# Reshaping a minibinder for a bacterial GAF domain

The target, a GAF domain-containing protein from Alphaproteobacteria: MTQRDTAQATFAQDLSNVTSEAEALEALYQLSHTLMPVRLWTVMTVDLDAGIARRAYSNMPKAYPTSGTKPIVHNDWFDIVHAQKECFVANTLADIAAVFPDHALIGSLGCASVMNLPIFEEGTLLATVNLLDAEGHFTADRVATYCDTLASPASRAMRTARDLAHVT

The starting binder, 81 residues long: EKKFDYKELKELAELAEEFEELLEEGDEEAMRKFEEEFREQIKAGIVQINRFEEEGGEFTEEDREIILEIKRLYYALYGQV

The two are predicted to dock like this:
Amino acid sequence: MTQRDTAQATFAQDLSNVTSEAEALEALYQLSHTLMPVRLWTVMTVDLDAGIARRAYSNMPKAYPTSGTKPIVHNDWFDIVHAQKECFVANTLADIAAVFPDHALIGSLGCASVMNLPIFEEGTLLATVNLLDAEGHFTADRVATYCDTLASPASRAMRTARDLAHVT
Amino acid sequence: EKKFDYKELKELAELAEEFEELLEEGDEEAMRKFEEEFREQIKAGIVQINRFEEEGGEFTEEDREIILEIKRLYYALYGQV
């Protein structure tokens, strides 16, 4: 059994037992971290009908805590992840600074590259999984691997989290 | 001569300190209520700080440290990642 097969089986088992959004997203983080560790890993949920976003998970909560809701900013970055349904990737701090107002905070954590993976359910954007690491980390091959590995598990985790938040 | 309302700066610094305490306690509901209650005040403070600097105003070194913490609070809560 490969490391990938073992990690995916662990994720499925963990997800079946979660009782909260935080636990569902922690299970997703553990899958992602086991297969391709990164320094900063967050989930930003999106509710297009309400026009709001929220950070629902952070592996570095002192620097990037979970948050309440905030307005969606319909900029060129958002067009890429939402309208084009593509990952956004930047591999230098200078390129991050062109797009992300929080680039100084990002740099202070030792990060200089970013990948935003959009997560869809039936064509509807649910969230982005946001991965950040040192300069040059997100090569085309790594981006493809992250997308192929995480898109379905992330959609399942997001649906589980929404179901749990709705009931509670 | 430029003037900045230091009463407002002090209030923003107190908000930054309160939030750091909430982070240490790990009370997610309290943090969410904090940001919802104070979001507009924090945003308005950042706008006023930026305007003051754009118009040639200068803060003391001590005030700049406070401003950096306030800006860090804002971007930690409302940044893109």

The target's site combined strand residues such as T42, R55 and L132, helical residues such as W77 and L105, and loop stretches at K62–V73 and F100–D102. The binder met it mainly with the end of its third helix and its tail, G79, Q80 and V81.

Every structure and binding effect here, however plausible, was computed rather than measured. Each round altered the template, meaning the best design up to that point.

## Round 1: R72I

Carrying R72I, the binder was about unchanged in predicted binding. In its third helix, arginine had only grazed target L105, while isoleucine rested against target A63. Binder G79 lost a backbone hydrogen bond to target R55, perhaps offsetting the gain. The template stayed.

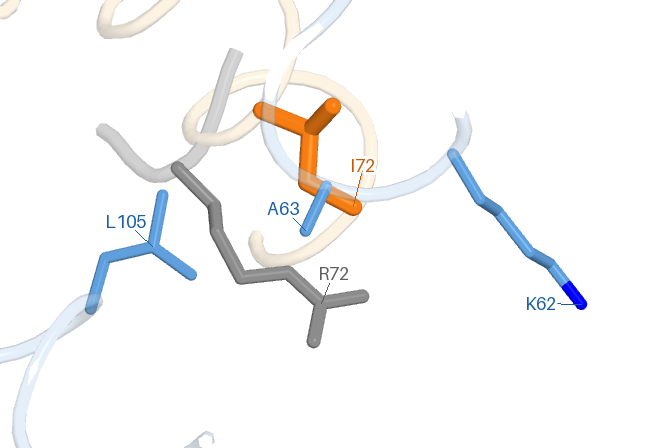
R72I beside target K62, A63 and L105, with the old side chain gray, the new one orange and target residues blue. The close-ups each come from a single predicted structure, whose polar contacts are dashed; only those that persist from model to model count as bonds in the text.

## Round 2: E28Q, A76N, L77Y

With E28Q, A76N and L77Y, the binder's predicted hold loosened. E28, in the second helix, and L77, in the third, had made only glancing contacts, while A76's backbone had bonded to target R55. The variant could not be placed reliably, leaving the cause unclear, and was dropped.

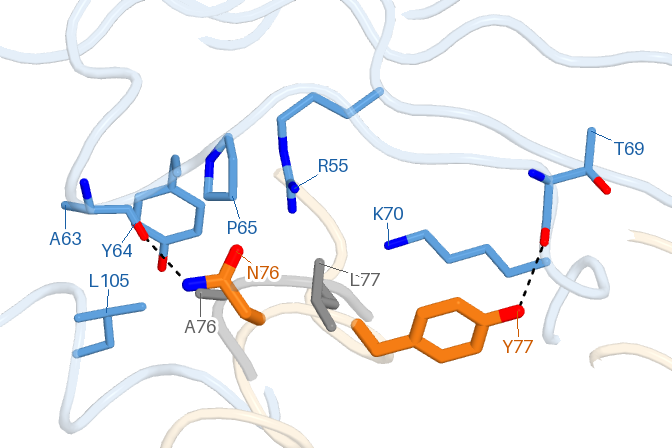
A76N and L77Y with target R55, P65 and K70.

## Round 3: M31F, R72I, Y75E

As a variant of the template, M31F with R72I and Y75E was a stronger predicted binder. F31 laid its ring against target P65, where methionine had made no lasting contact. Y75 had leaned on target P101 and D102; E75 met D102 and L105, hydrogen bonding to the latter's backbone. I72 found no steady partner, while the binder's V81 backbone gained a bond to D102. The credit could not be divided, and all three changes were kept.

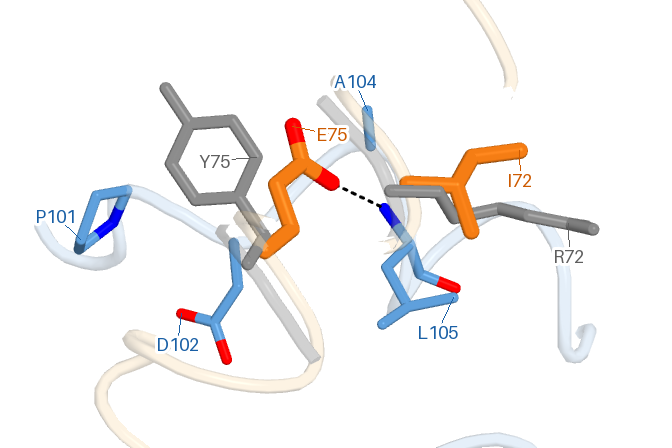
Y75E and R72I with target P101, D102, A104 and L105.

## Round 4: Q80F

Making Q80F in this binder sent predicted binding down. Phenylalanine preserved the tail glutamine's contacts with target W77, F100, P101 and D102, and added V73. But binder G79 lost its backbone bond to target R55, so the ring may have fitted at some cost to the tail's position. The template kept Q80.

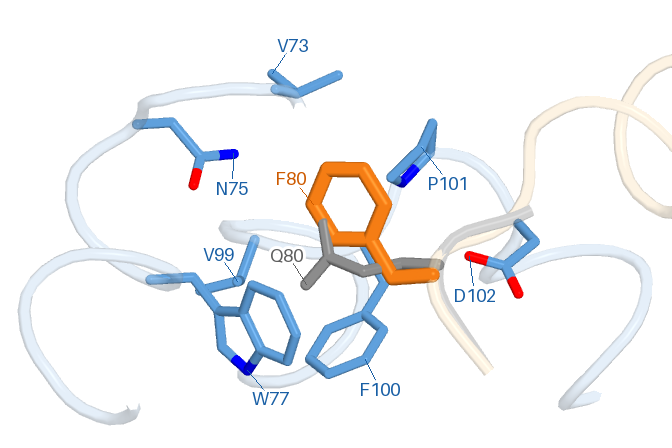
Q80F among target V73, W77, F100 and P101.

## Round 5: R32A, E35S, E75L

Carrying R32A, E35S and E75L, the binder was impaired in predicted binding. R32 had lacked a steady partner, but E35 and E75 had bonded to the target backbone at G68 and L105. Serine is shorter and leucine's side chain cannot hydrogen bond, which may have mattered, though no dependable complex emerged. None was kept.

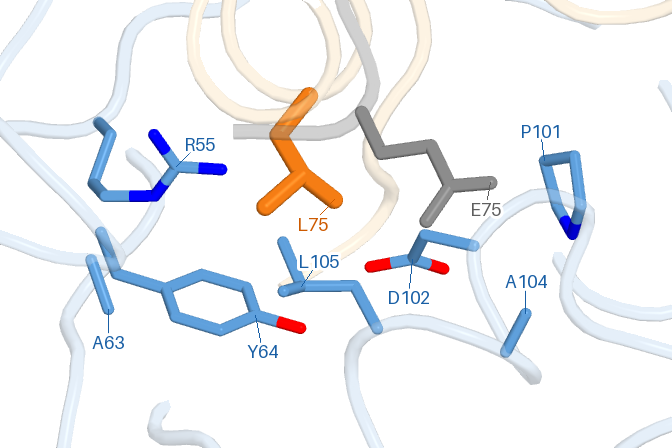
E75L with target R55, D102 and L105.

## Round 6: L77F

With L77F, the predicted hold tightened. Leucine had brushed target R55, P65 and S67, and phenylalanine merely brushed K70, so direct contact explained little. The whole binder shifted, however: its K71 reached target A104 and L105, its F31 moved from P65 to S67, and its A76 and G79 lost their backbone bonds to R55. The larger ring probably helped by reseating the binder, and it joined the template.

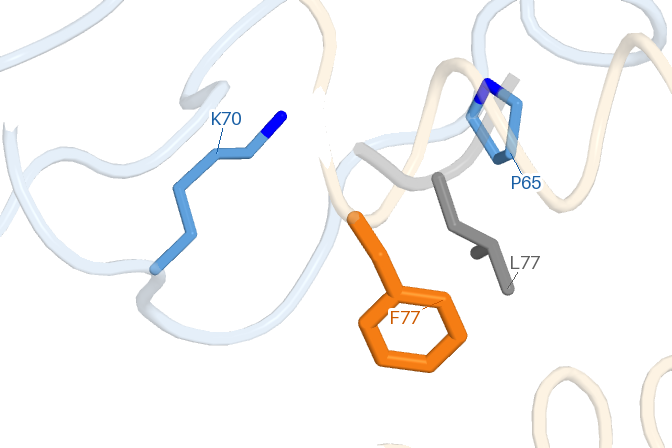
L77F near target P65 and K70.

## Round 7: E35Q, L73V

The variant with E35Q and L73V was a weaker predicted binder than the template. Q35 bonded to target T69's backbone, where E35 now had no steady contact, and binder Q80 gained contact with target P101. Neither leucine nor valine at 73 engaged the target. The contacts did not explain the decline, and both changes were discarded.

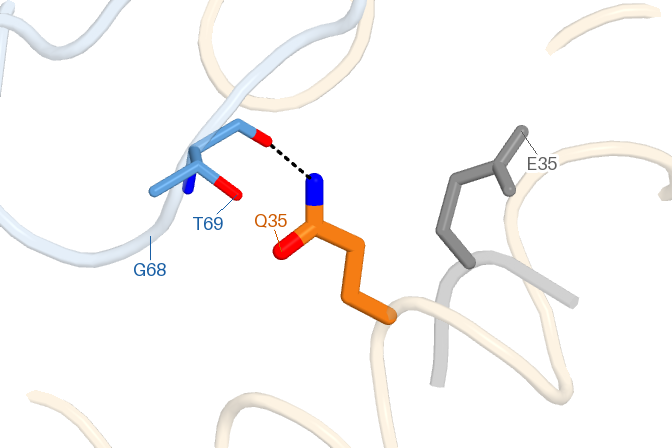
E35Q beside target G68 and T69.

## Round 8: E75Q, A76Y

When E75Q and A76Y were made, predicted binding went up. E75 had formed a salt bridge with target R55, but also sat near the like charge of D102. Neutral glutamine still hydrogen bonded to R55 and added a bond to target A63's backbone. Y76 kept alanine's backbone bond to target K70 and spread its ring over P65 and S67, as binder F31 left S67. Both changes went forward.

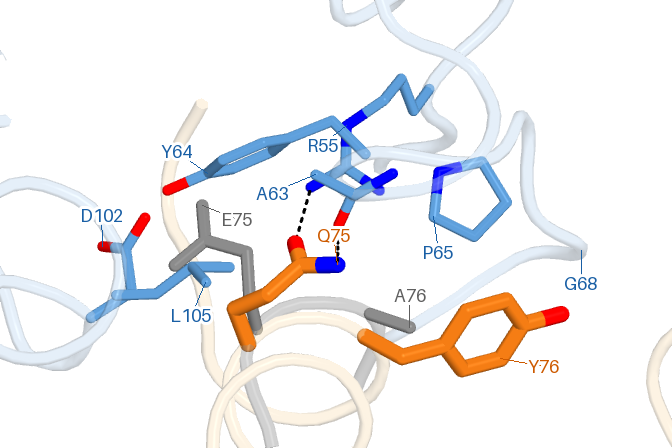
E75Q and A76Y with target R55, A63, P65 and D102.

## Round 9: Y74I, G79S, Q80R

Carrying Y74I, G79S and Q80R, the binder was severely impaired in predicted binding. Y74 had covered target P101, G79 had bonded to K70, and Q80 had bonded to N75 while touching W77, F100 and P101. Losing a ring, stiffening the tail or putting charge among aromatics could each have hurt, but there was no trustworthy model to tell. The template stood.

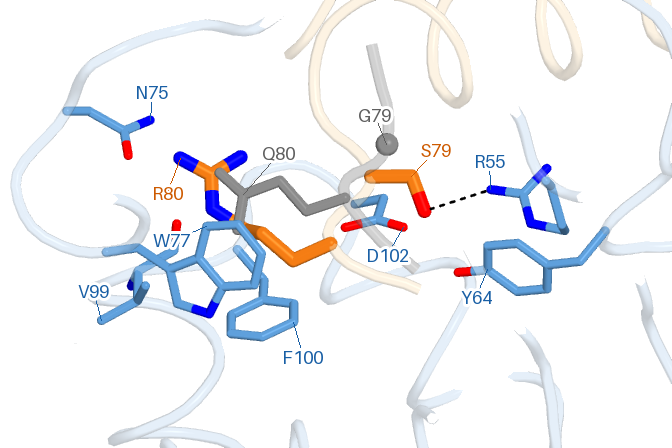
Q80R and G79S with target R55, N75, W77 and F100.

## Round 10: Q80F

With Q80F, the predicted hold tightened this time. Phenylalanine gave up the bond to target N75 but nestled against W77, V99, F100 and P101, a suitably hydrophobic patch. It was kept, although binder V81 lost a backbone bond to target T42. Since round 4, positions 75–77 had changed and the binder had shifted, which probably let the ring fit better.

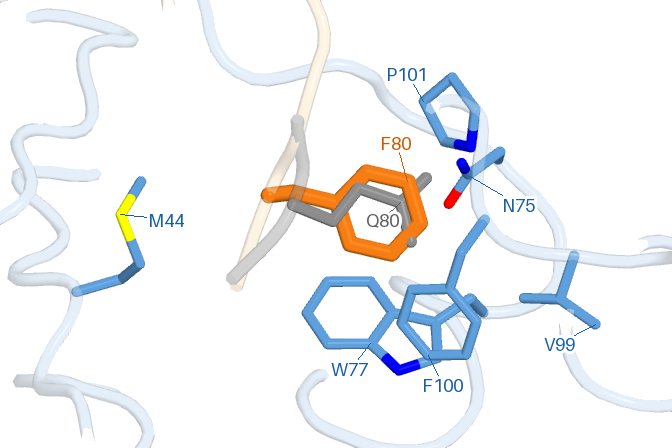
Q80F among target W77, V99, F100 and P101.

## Round 11: E28D, I72N, Y76K

The variant with E28D, I72N and Y76K was a far weaker predicted binder. E28 had bonded to target T69, I72 now lay against A63 and L105, and Y76 had covered P65 and S67. Shortening the first and putting polar or charged groups on the other two plausibly disrupted these contacts. No reliable placement was found, and all three were dropped.

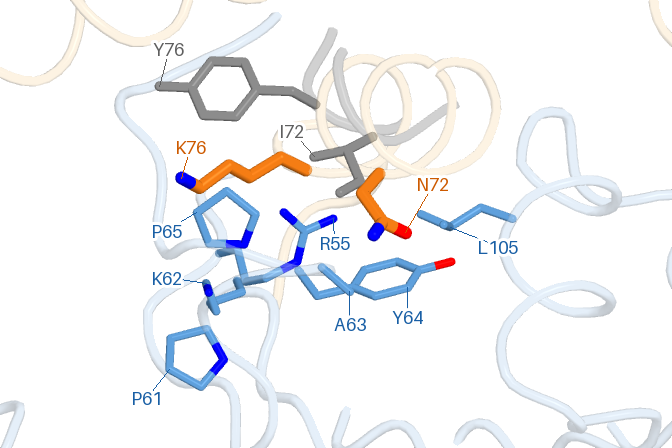
Y76K and I72N, laid onto the earlier design's pose, with target A63, P65 and L105.

## Round 12: Y76A

Making Y76A alone sent predicted binding sharply down. Alanine retained the backbone bond to target K70 but lost the contacts with P65 and S67. This isolated the tyrosine side chain as important, probably because its flat ring covered the proline. Y76 stayed.

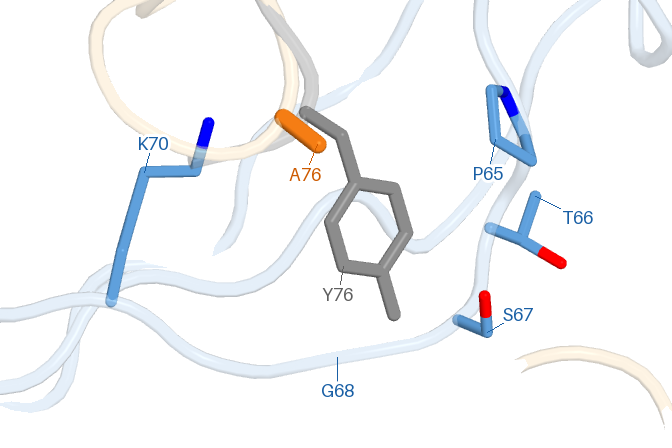
Y76A beside target P65, S67 and K70.

## Round 13: Q75E

Carrying Q75E, the binder was greatly impaired in predicted binding, and its placement became uncertain. Glutamine had bonded to target R55 and A63's backbone while lying against Y64, D102 and L105. Glutamate had served in earlier templates, but here its charge near D102 probably outweighed any attraction to R55. Q75 was retained.

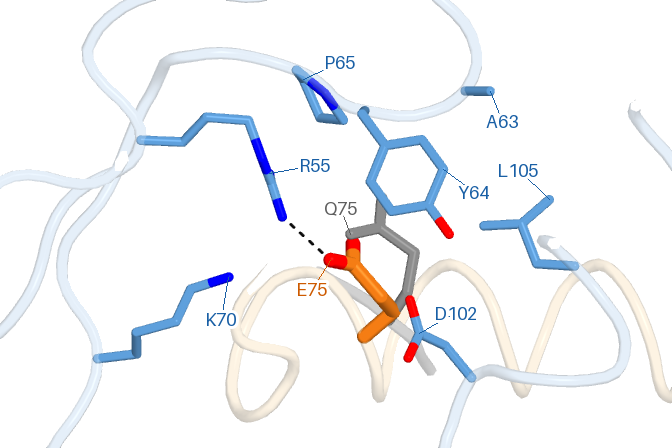
Q75E with target R55, A63 and D102.

## Round 14: L23Q, Q75A, F80W

With L23Q, Q75A and F80W, the predicted hold tightened. Position 23, in the first helix, skimmed target P65 before and after. A75 still touched target Y64 and D102 but lacked glutamine's hydrogen bonds, so those were evidently dispensable here.

W80 kept target W77 and F100, traded V99 and P101 for the target's A53, I72 and V73, and bonded through its backbone to D102. Binder E28 and V81 lost some contacts. Tryptophan's broader ring was a plausible source of the gain, though it was never tested alone. All three changes were adopted.

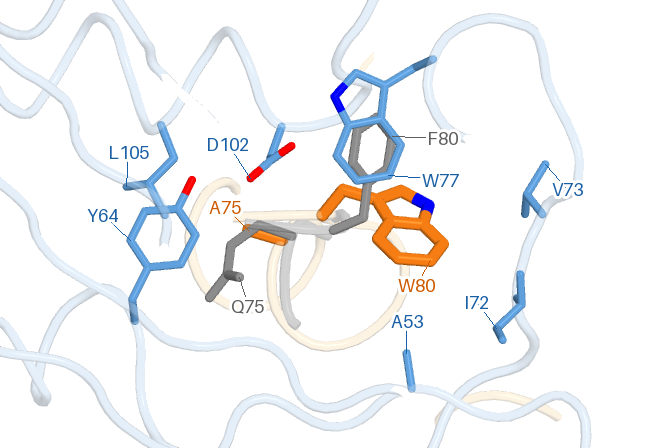
F80W and Q75A with target A53, Y64, I72, V73, W77 and D102.

## Round 15: Y74F, A75V, Y76R

The variant with Y74F, A75V and Y76R was a far weaker predicted binder, with no credible placement. Y74 had touched target P101, A75 had touched Y64 and D102, and Y76 had covered P65 and S67. Losing that last ring fitted round 12, though branched valine or position 74's missing hydroxyl could also have contributed. The template stayed.

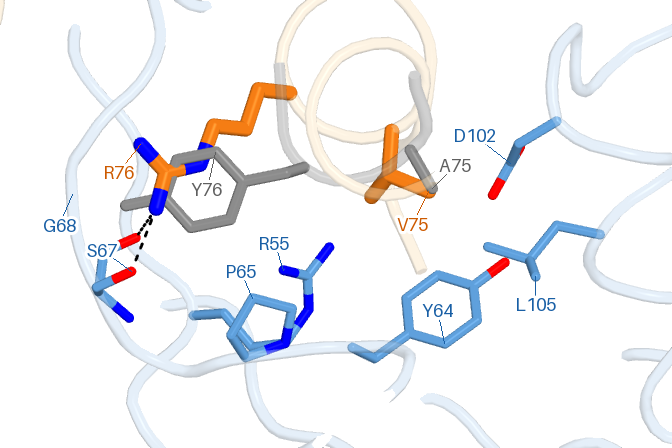
Y76R and A75V with target Y64, P65, S67 and D102.

## What this target wants

The best design came from round 14: EKKFDYKELKELAELAEEFEELQEEGDEEAFRKFEEEFREQIKAGIVQINRFEEEGGEFTEEDREIILEIKILYAYFYGWV

It carried L23Q, M31F, R72I, Y75A, A76Y, L77F and Q80W. Its predicted binding was far better than the starting binder's, and its interface was modelled with confidence.

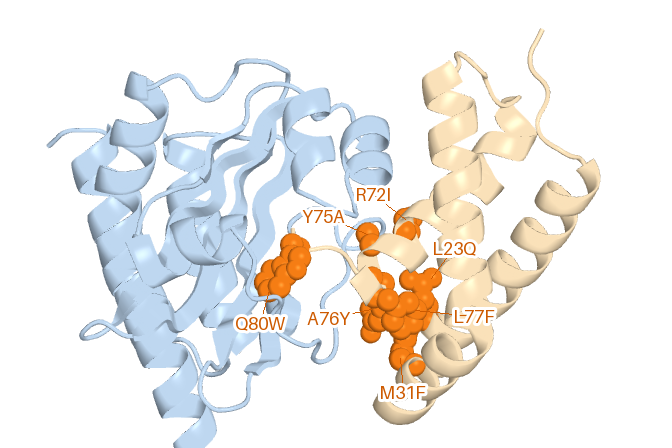
The final complex, with the target pale blue, the binder pale orange and side chains differing from the start as orange spheres.

The predictions favored an interface carried by the binder's third helix and tail. The clearest preferences were tyrosine at 76, over target P65 and S67, and phenylalanine at 77, apparently to seat the binder. Once those were present, position 80 favored a large aromatic against target W77 and F100. Position 75 suited a neutral residue, glutamine or alanine, beside target D102.

Supporting contacts were less directly tested: binder K71 at target A104, L105 and S108, hydrophobic I72 at A63 and L105, and aromatic Y74 at P101. In the tail, G79's backbone bonded to target K70, while V81 bonded to R55 and tucked against Y64, F100 and L132.

In the final arrangement, the predictions argued against removing the ring at 76 and, judging by round 13, against negative charge at 75. Arginine at 80 and asparagine at 72 also warranted caution, though each appeared only alongside other changes.